# A nanobody interface on the ribosomal protein uS5

An arginine on one of the target's helices marks this site, placing a positive charge among alanine, valine and isoleucine side chains. Nearby lies a strand with both acidic and nonpolar residues. The target is eukaryotic uS5, a protein of the small ribosomal subunit, and the binder is a nanobody, numbered sequentially along its chain. All structures and binding effects described here were computed, and none was tested experimentally.

Target sequence: MAERGGFGRGRGGAGGRGRRGPRRGGKKEEDKEWVPVTKLGRLVKDGKIKSMEEIYLFSLPVKEFQIIDLFLPALKDEVMKIMPVQKQTSAGQRTRFKAFVAVGDFDGHVGLGIKCAKEVATAIRGAIISAKLSIVPVRRGYWGSHIAEPHTVPCKVSGKSGSVMCRLIPAPRGTGIVAAPASKRMLQMAGIQDCYTQSKGCTATQGNFLKATMAALAKTYQFQSPDLWNVIAPGLTPYDEHSSWLAIAAKKAANY

Starting nanobody: QVQLVESGGGLVQTGGSLRLSCAASGRTSGIKAMGWFRQAPGKEREFVSSIIWSVGEPFYANSVKGRFTISRDNAKNTVYLQMNSLKAEDTAVYYCAAGGHLYYIDSPPGGYIYWGQGTQVTVSS

Folding the sequences together gives this model.
């Protein structure tokens, strides 16, 4: 009840300057403190995991988007597509909305989220969260000389969704991204500067086209899996390394 | 660094129509959404309508659904609000807003960074 105090009585009393209230555009609600509900969340919040690369190294599942927000504060989101869909119910057909949202930092991290809901705004909010939870690292490479920063895909990679296939092909510096608009935007958000693409299947099904592009981007690290296994030779997983601490943390949460 | 200029306000009779325009200039490349808010005397600024810039999807407050229509012209960086079947309750200063956090597209003004000067809409009988 206490929250309601001065809030509902009208304009900000004291200053007369509360035309828009205390919050500014672009800010999220700051009064919510994140309480982790997963082992990974607890480790991240306590500072025992320092980077997304540690999470990727051990393929740890990310189930709390707050983990992503902590490590990747520069993520940008963009609505890629909104489409009406029909849901059959016992009372008849109901229109729902499917939203496709891409997120990326333009520097090696990209995600695609899809959510269906009764209202478009709800679908968008859910798709943003889903996109964050789907973030993958994108490996970049060189077309030719290893000069300056990596700028293209490291090799030809392909992704499929339904009957749609999207192939990403390394390209020389200065080529730019040669792709259909939706794929081009996802590649930009992933941090690819130069790339050729090939596609097969019905590109009119833009949802499958986005998914195929995302699948191809995810494969940029998969060709290095044997090399990563040999080079990284990792020790204990974070769960094993901190097992005693995690057990204590779980007991404290239960006693609250 | 983004400037918003509203136009089209005025005096109109109940049941009448007005069309508001808002042109954006400056560094507009980062704008994710544009919308309209209004503030009646003695009340807080409230959401009226918004539109997602990338896909053109509109949003409306319940009080204006079916009467107001938002649209955009990407080439002119301009958003329009067609207001039909106006009521006395629609009397307010209408503000154009831009930027936006997609999470808050259909709700509080805190999701918008840039604001116009406002244009008066008065509905009389």
């Amino acid at each position: 009840m206490a929250e309601r105090g001065g809030f509902g009585r009208g304009r900000g009393g004291a200053g007369g300057r509360g035309r828009r209230g205390p919050r500014r555009g672009g800010k999220k609600e700051e009064d919510k403190e994140w309480v982790p509900v997963t082992k990974l969340g607890r480790l991240v919040k306590d500072g025992k995991i320092k980077s997304m690369e540690e999470i990727y190294l051990f393929s740890l599942p990310v189930k709390e988007f707050q983990i992503i927000d902590l490590f990747l504060p520069a993520l940008k989101d963009e609505v890629m597509k909104i489409m009406p869909v029909q849901k059959q119910t016992s009372a008849g057909q109901r229109t729902r909305f499917k939203a496709f949202v891409a997120v990326g930092d333009f520097d090696g991290h990209v995600g695609l989220g899809i959510k269906c809901a009764k209202e478009v705004a709800t679908a968008i909010r859910g798709a943003i969260i889903s996109a964050k939870l789907s973030i993958v690292p994108v490996r970049r490479g060189y077309w030719g000389s290893h000069i300056a920063e990596p700028h293209t895909v490291p090799c030809k990679v392909s992704g499929k969704s339904g009957s749609v296939m999207c192939r990403l092909i390394p390209a020389p510096r200065g080529t730019g991204i040669v792709a259909a608009p939706a794929s081009k935007r996802m590649l930009q958000m992933a941090g690819i500067q130069d790339c050729y693409t090939q596609s097969k299947g019905c590109t009119a099904t833009q949802g499958n086209f986005l998914k195929a592009t995302m699948a191809a981007l995810a494969k940029t690290y998969q060709f290095q899996s044997p090399d990563l296994w040999n080079v990284i030779a990792p020790g204990l997983t974070p769960y094993d390394e901190h097992s005693s601490w995690l057990a204590i943390a779980a007991k404290k949460a239960a006693n609250y | 660094q983004v400037q918003l200029v509203e136009s089209g306000g005025g005096l109109v009779q109940t049941g009448g129509s007005l069309r508001l325009s808002c042109a954006a200039s400056g560094r507009t490349s980062g704008i994710k959404a544009m919308g309209w808010f209004r503030q009646a005397p003695g009340k807080e600024r409230e959401f009226v309508s918004s539109i997602i810039w990338s896909v053109g999807e509109p949003f409306y407050a319940n009080s204006v659904k079916g009467r107001f229509t938002i649209s955009r012209d990407n080439a002119k960086n301009t958003v329009y609000l067609q207001m039909n079947s106006l009521k006395a309750e629609d009397t307010a200063v209408y503000y154009c807003a831009a930027g936006g956090h997609l999470y808050y597209i259909d709700s509080p003004p805190g999701g918008y960074i840039y604001w116009g000067q406002g244009t008066q809409v008065t509905v009389s009988s």

In the starting model, CDR2 lay against target E78, V79 and I82 on the strand and V120 and A121 on the helix. CDR3 reached the helical arginine, R125, while K32 of CDR1 formed a salt bridge with target D77. Each candidate was compared with its parent, the best design up to that point.

## CDR2 and the strand and helix beneath it

The first candidate combined E57->P in CDR2 with Y103->F in CDR3. E57 had packed against target I82 and V120, while Y103 lay against R125 and hydrogen-bonded to it through the backbone. The pair was predicted to diminish binding greatly. No reliable complex emerged, so new contacts could not be assigned. Proline may have distorted CDR2, but the loss of the tyrosine hydroxyl could also have mattered.

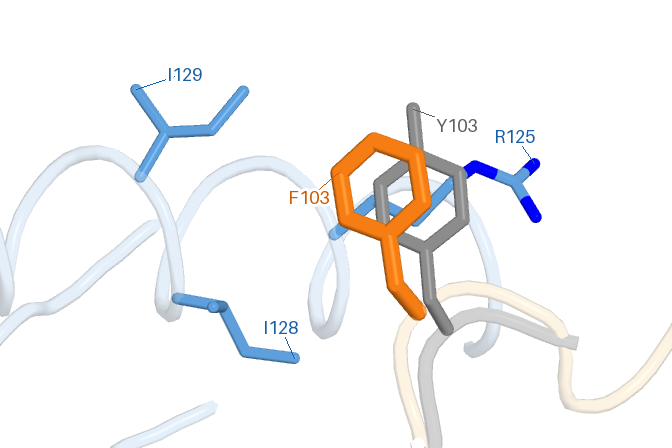
Y103->F near target R125, I128 and I129, with the old side chain gray, the new one orange and target residues blue. Only one of the repeated predictions is pictured each time, with dashes for its possible hydrogen bonds; only those that persist from model to model count as bonds in the text.

Next came V55->K and I113->E. V55 had rested on target V79, and I113, in CDR3, only grazed R20. This candidate scored far below the parent and had no dependable binding geometry. A charge is a poor match for a valine surface, which makes the lysine a plausible cause, although it was not tested alone.

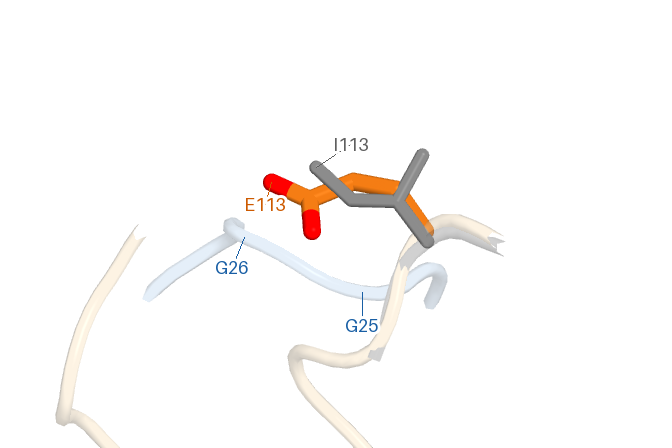
I113->E overlaid on the parent's pose, with target G25 and G26.

V55->I was then paired with F59->T, altering the CDR2 residues that covered target V79 and the V120/A121 patch, respectively. The result was computed to be highly unfavorable, and its placement on the target was uncertain. Threonine would cover much less of the helix than phenylalanine, while isoleucine might crowd a space suited to valine.

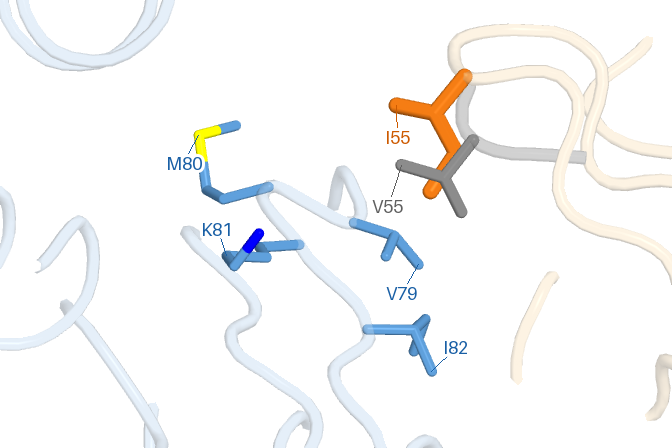
V55->I beside target V79, M80, K81 and I82.

## CDR3 around R125

H101->W and Y103->R changed a histidine with no persistent target contact and the tyrosine lying against R125. The candidate underperformed severely in silico, yielding no trustworthy complex. An arginine beside R125 could suffer charge repulsion, and the bulky tryptophan may have been difficult to accommodate.

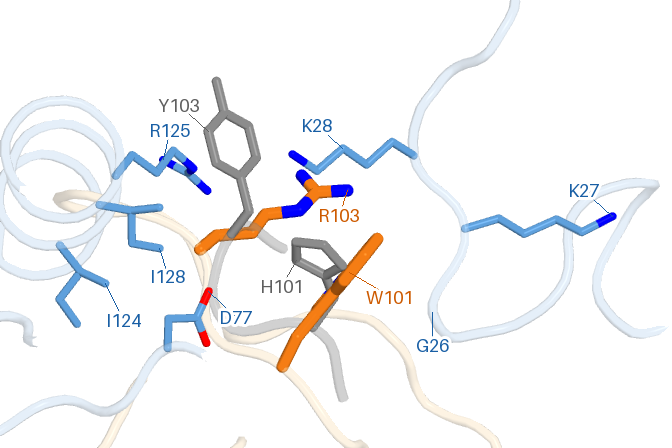
Y103->R and H101->W overlaid on the parent's pose, with target residues including K28, D77, I124, R125 and I128.

Another candidate carried D106->E and G111->M. D106 had formed a salt bridge with target R125, whereas G111 had no regular partner. Together the mutations were predicted to be very harmful, and the binding mode was unresolved. Glutamate preserves the charge but extends its reach, so the bridge may have required a particular length. Alternatively, the loop may have needed the flexibility of glycine.

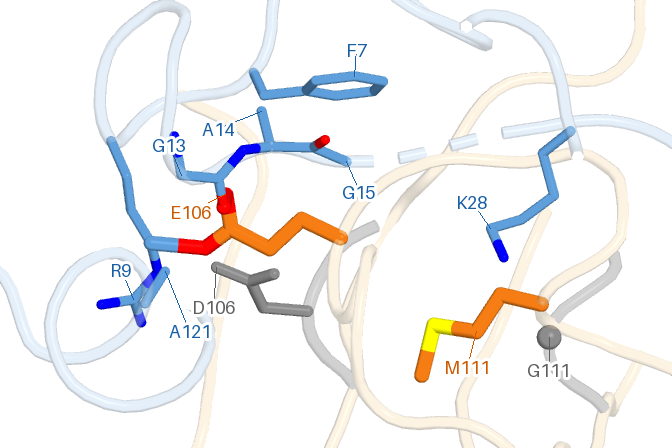
D106->E and G111->M, with target residues including F7, R9, K28 and A121.

E57->D and Y103->P revisited the residues facing target I82/V120 and R125, respectively. This combination fell far below the parent in predicted binding, with no credible pose. Aspartate offers less nonpolar surface than glutamate, and proline both restricts the backbone and removes most of the bulk at 103. Either could have weakened the packing.

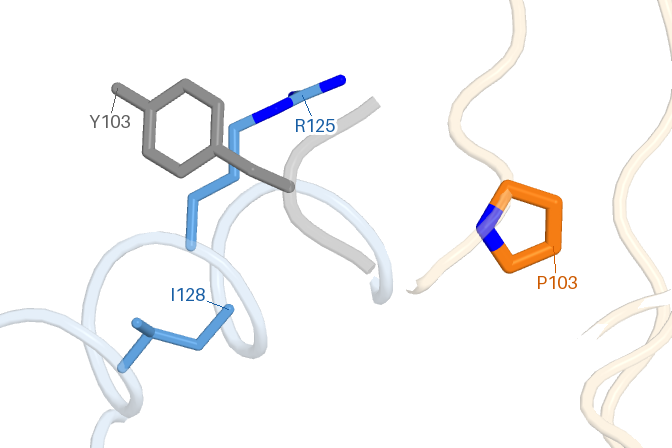
Y103->P overlaid on the parent's pose, with target R125 and I128.

Y103->H, again at the R125 contact, was accompanied by Y112->G, at a CDR3 position with no sustained target contact. A large loss of binding was predicted, and the nanobody could not be placed with confidence. Histidine may have been too polar for the helix surface, or Y112 may have supported the loop from within.

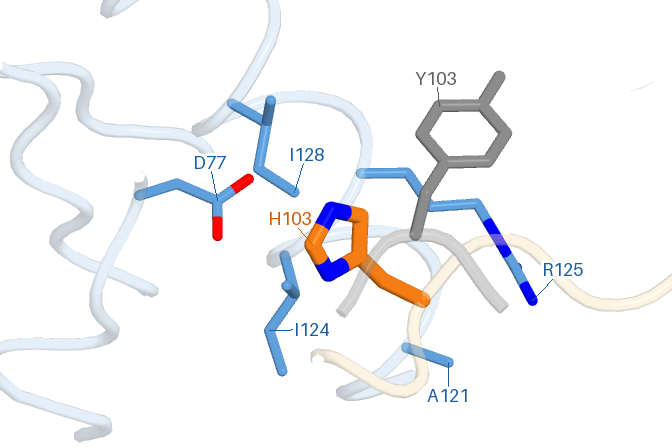
Y103->H overlaid on the parent's pose, with target D77, A121, I124, R125 and I128.

Y103->D and G110->Q replaced the same tyrosine and a glycine that made no consistent contact. The candidate scored far below the parent, again without a reliable complex. Aspartate might seem a natural partner for R125, but it would sacrifice a broad packing surface. As in the earlier changes at 103, the accompanying mutation prevented a firm attribution.

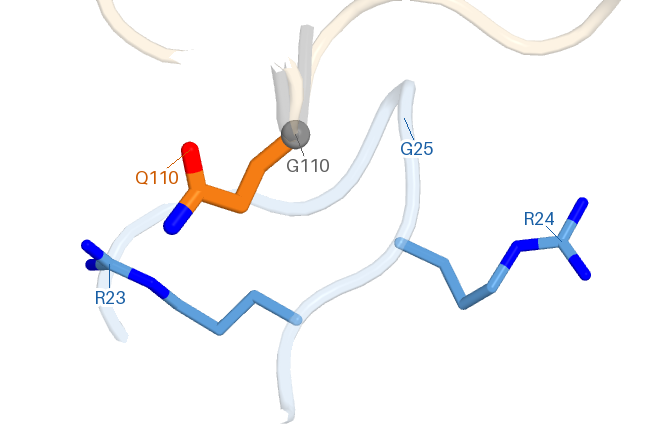
G110->Q overlaid on the parent's pose, with target R23, R24 and G25.

## CDR3 between D77 and the N-terminal region

H101->S and P108->Y altered CDR3 residues that had no lasting contact with the target. The pair was predicted to boost binding, and both mutations passed into the new parent. In a shifted pose, S101 hydrogen-bonded to target D77, and binder L102 gained a backbone hydrogen bond to the same aspartate. Y108 packed against target G25 and E30 and hydrogen-bonded to E30. Hydroxyl groups are good partners for carboxylates, so either mutation could have contributed.

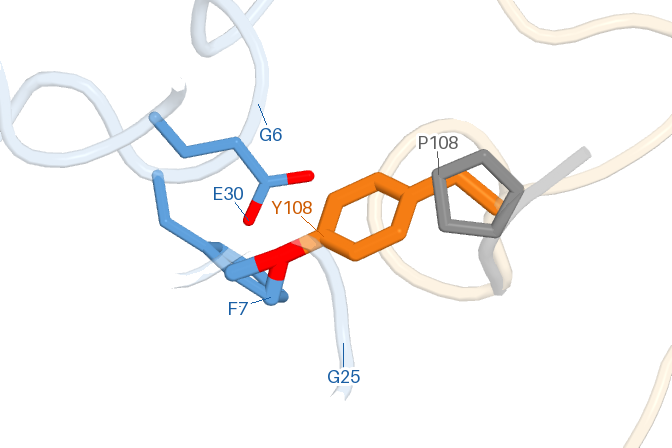
P108->Y, with the old binder overlaid on the new pose, near target G6, F7, G25 and E30.

The following candidate combined Y108->H, at the contact with target G25 and E30, with G110->L, at a position still lacking a partner. It underperformed the parent in silico. The pose moved, H108 held no persistent contact, and L110 merely brushed target E3. Losing the tyrosine's interactions may have been costly, but so may replacing a flexible loop glycine.

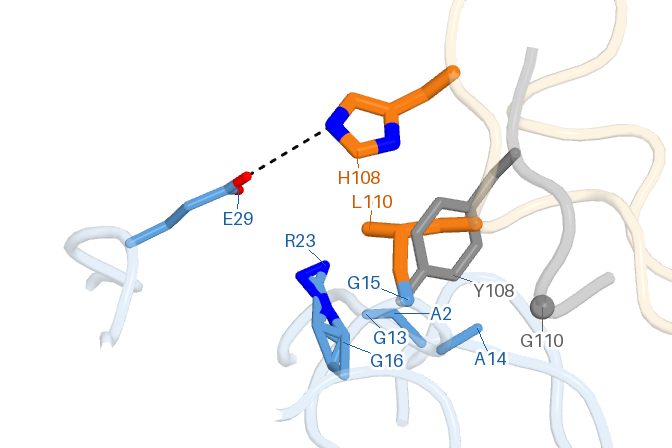
Y108->H and G110->L, with target residues including A2, A14, R23 and E29.

G100->R was made alone, at a glycine that lightly touched target D77. It was computed to be strongly unfavorable. The arginine formed no salt bridge with D77, nor any other stable contact. As the pose shifted, binder Y103 regained its backbone hydrogen bond to R125, but S101 lost its bond to D77. In this parent, the larger residue seems to have disturbed the neighboring loop.

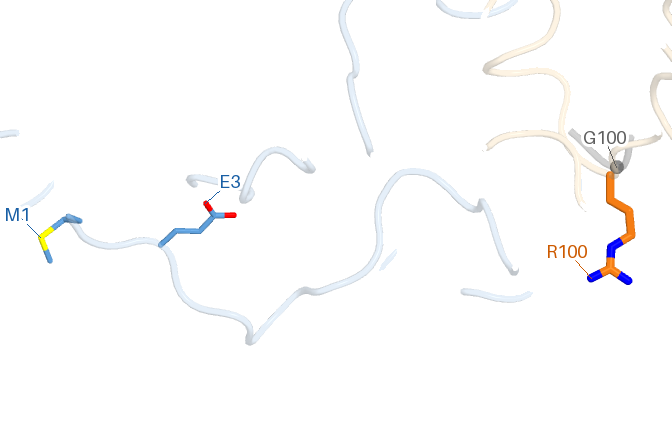
G100->R, with target M1 and E3.

L102->S replaced a leucine that packed against target E78 and V79 and bonded to D77 through its backbone. The mutation was predicted to be helpful and was carried forward. S102 kept the backbone bond and added a side-chain hydrogen bond to D77. The pose also adjusted, bringing binder I52 against target I124, S54 against E78 and I105 against A121. A small polar residue probably suited the acidic strand better and let the surrounding loops settle closer.

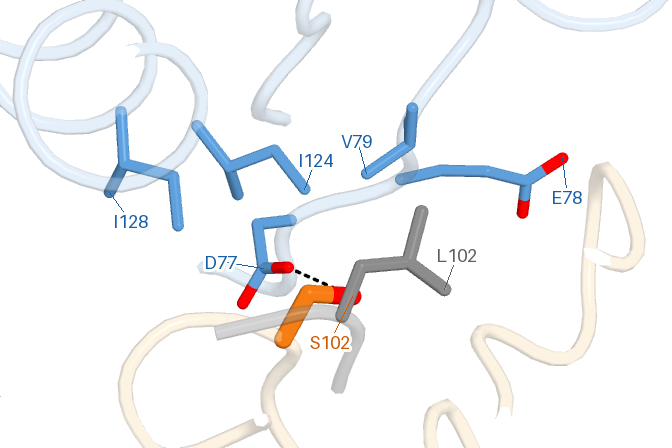
L102->S among target D77, E78, V79, I124 and I128.

## The nonpolar surface and its margins

E57->F was combined with G100->R. E57 still lay against target I82 and V120, and G100 was in marginal contact with K76 and D77. This candidate scored above the parent and replaced it, bringing both mutations forward. F57 packed against I82 and V120, R100 only skimmed D77, and a shift in pose brought binder Y108 against target G18. Exchanging a carboxylate for an aromatic ring on a nonpolar patch is the likeliest source of the gain, although that mutation was never isolated. The contacts do not explain why R100 was now tolerated; serine at 102 may have changed the room available.

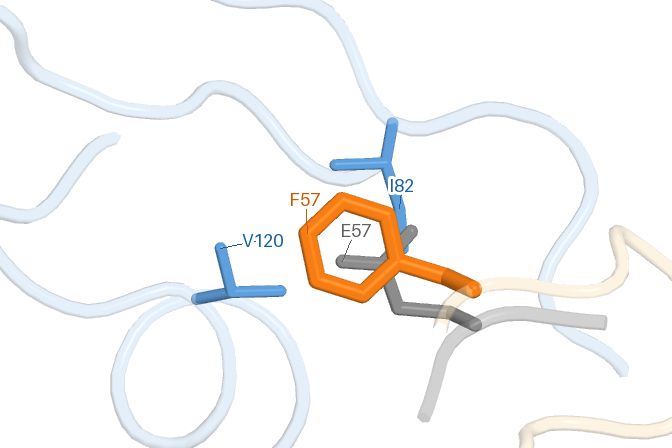
E57->F beside target I82 and V120.

I52->R changed a CDR2 isoleucine that packed against target V79 and I124. This single mutation was predicted to diminish binding sharply, and no convincing complex was obtained. A long, charged side chain was probably incompatible with the nonpolar junction of strand and helix.

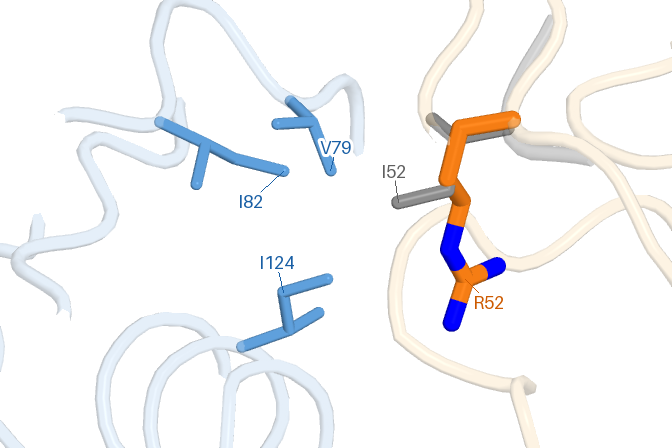
I52->R overlaid on the parent's pose, with target V79, I82 and I124.

Y103->M was paired with Y108->P, which restored the original proline. Y103 had packed against target R125, I128 and I129, and Y108 against G18, R19 and E30. The pair was predicted to be harmless but offered no clear gain, so the parent was retained. In a shifted pose, M103 still covered R125 and I128, while P108 touched target G10. A sizeable nonpolar chain could apparently stand in for the ring at 103 in this setting, and tyrosine at 108 did not appear essential.

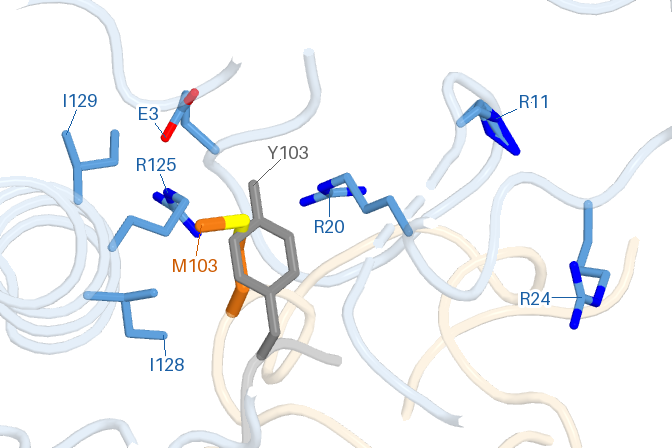
Y103->M, with target residues including R20, R24, R125, I128 and I129.

## The interface as a whole

The best design carried E57->F, G100->R, H101->S, L102->S and P108->Y. It scored far above the starting nanobody in predicted binding, and its interface was modeled with confidence.

Final nanobody: QVQLVESGGGLVQTGGSLRLSCAASGRTSGIKAMGWFRQAPGKEREFVSSIIWSVGFPFYANSVKGRFTISRDNAKNTVYLQMNSLKAEDTAVYYCAAGRSSYYIDSYPGGYIYWGQGTQVTVSS

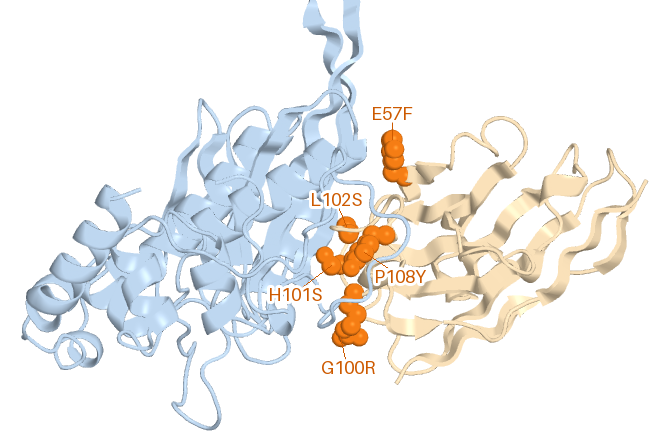
The final complex, with the target pale blue, the binder pale orange and side chains that differ from the start shown as orange spheres.

The predictions favor nonpolar coverage of the strand and helix: binder I52 against target V79 and I124, V55 against V79, F57 against I82 and V120, and F59 and I105 around A121. At the acidic end of the strand, they favor small hydrogen-bonding residues, with S101 and S102 engaging D77 and S54 bonding to the V79 backbone. Binder K32 adds a salt bridge to target E78, although it also lies near the like charge of R185. Target R125 appears best served by an aspartate at 106 and a large, uncharged packing residue at 103. Position 108, whose partners varied with the pose, seems less constrained.

The models argue against putting charge into the nonpolar patch, most clearly at 52, and suggest that arginine at 100 is acceptable only in some backgrounds. More tentatively, because the evidence came from paired mutations, they discourage changing V55, shrinking F59, lengthening D106, placing polar residues or proline at 103, and replacing the glycines at 110 and 111.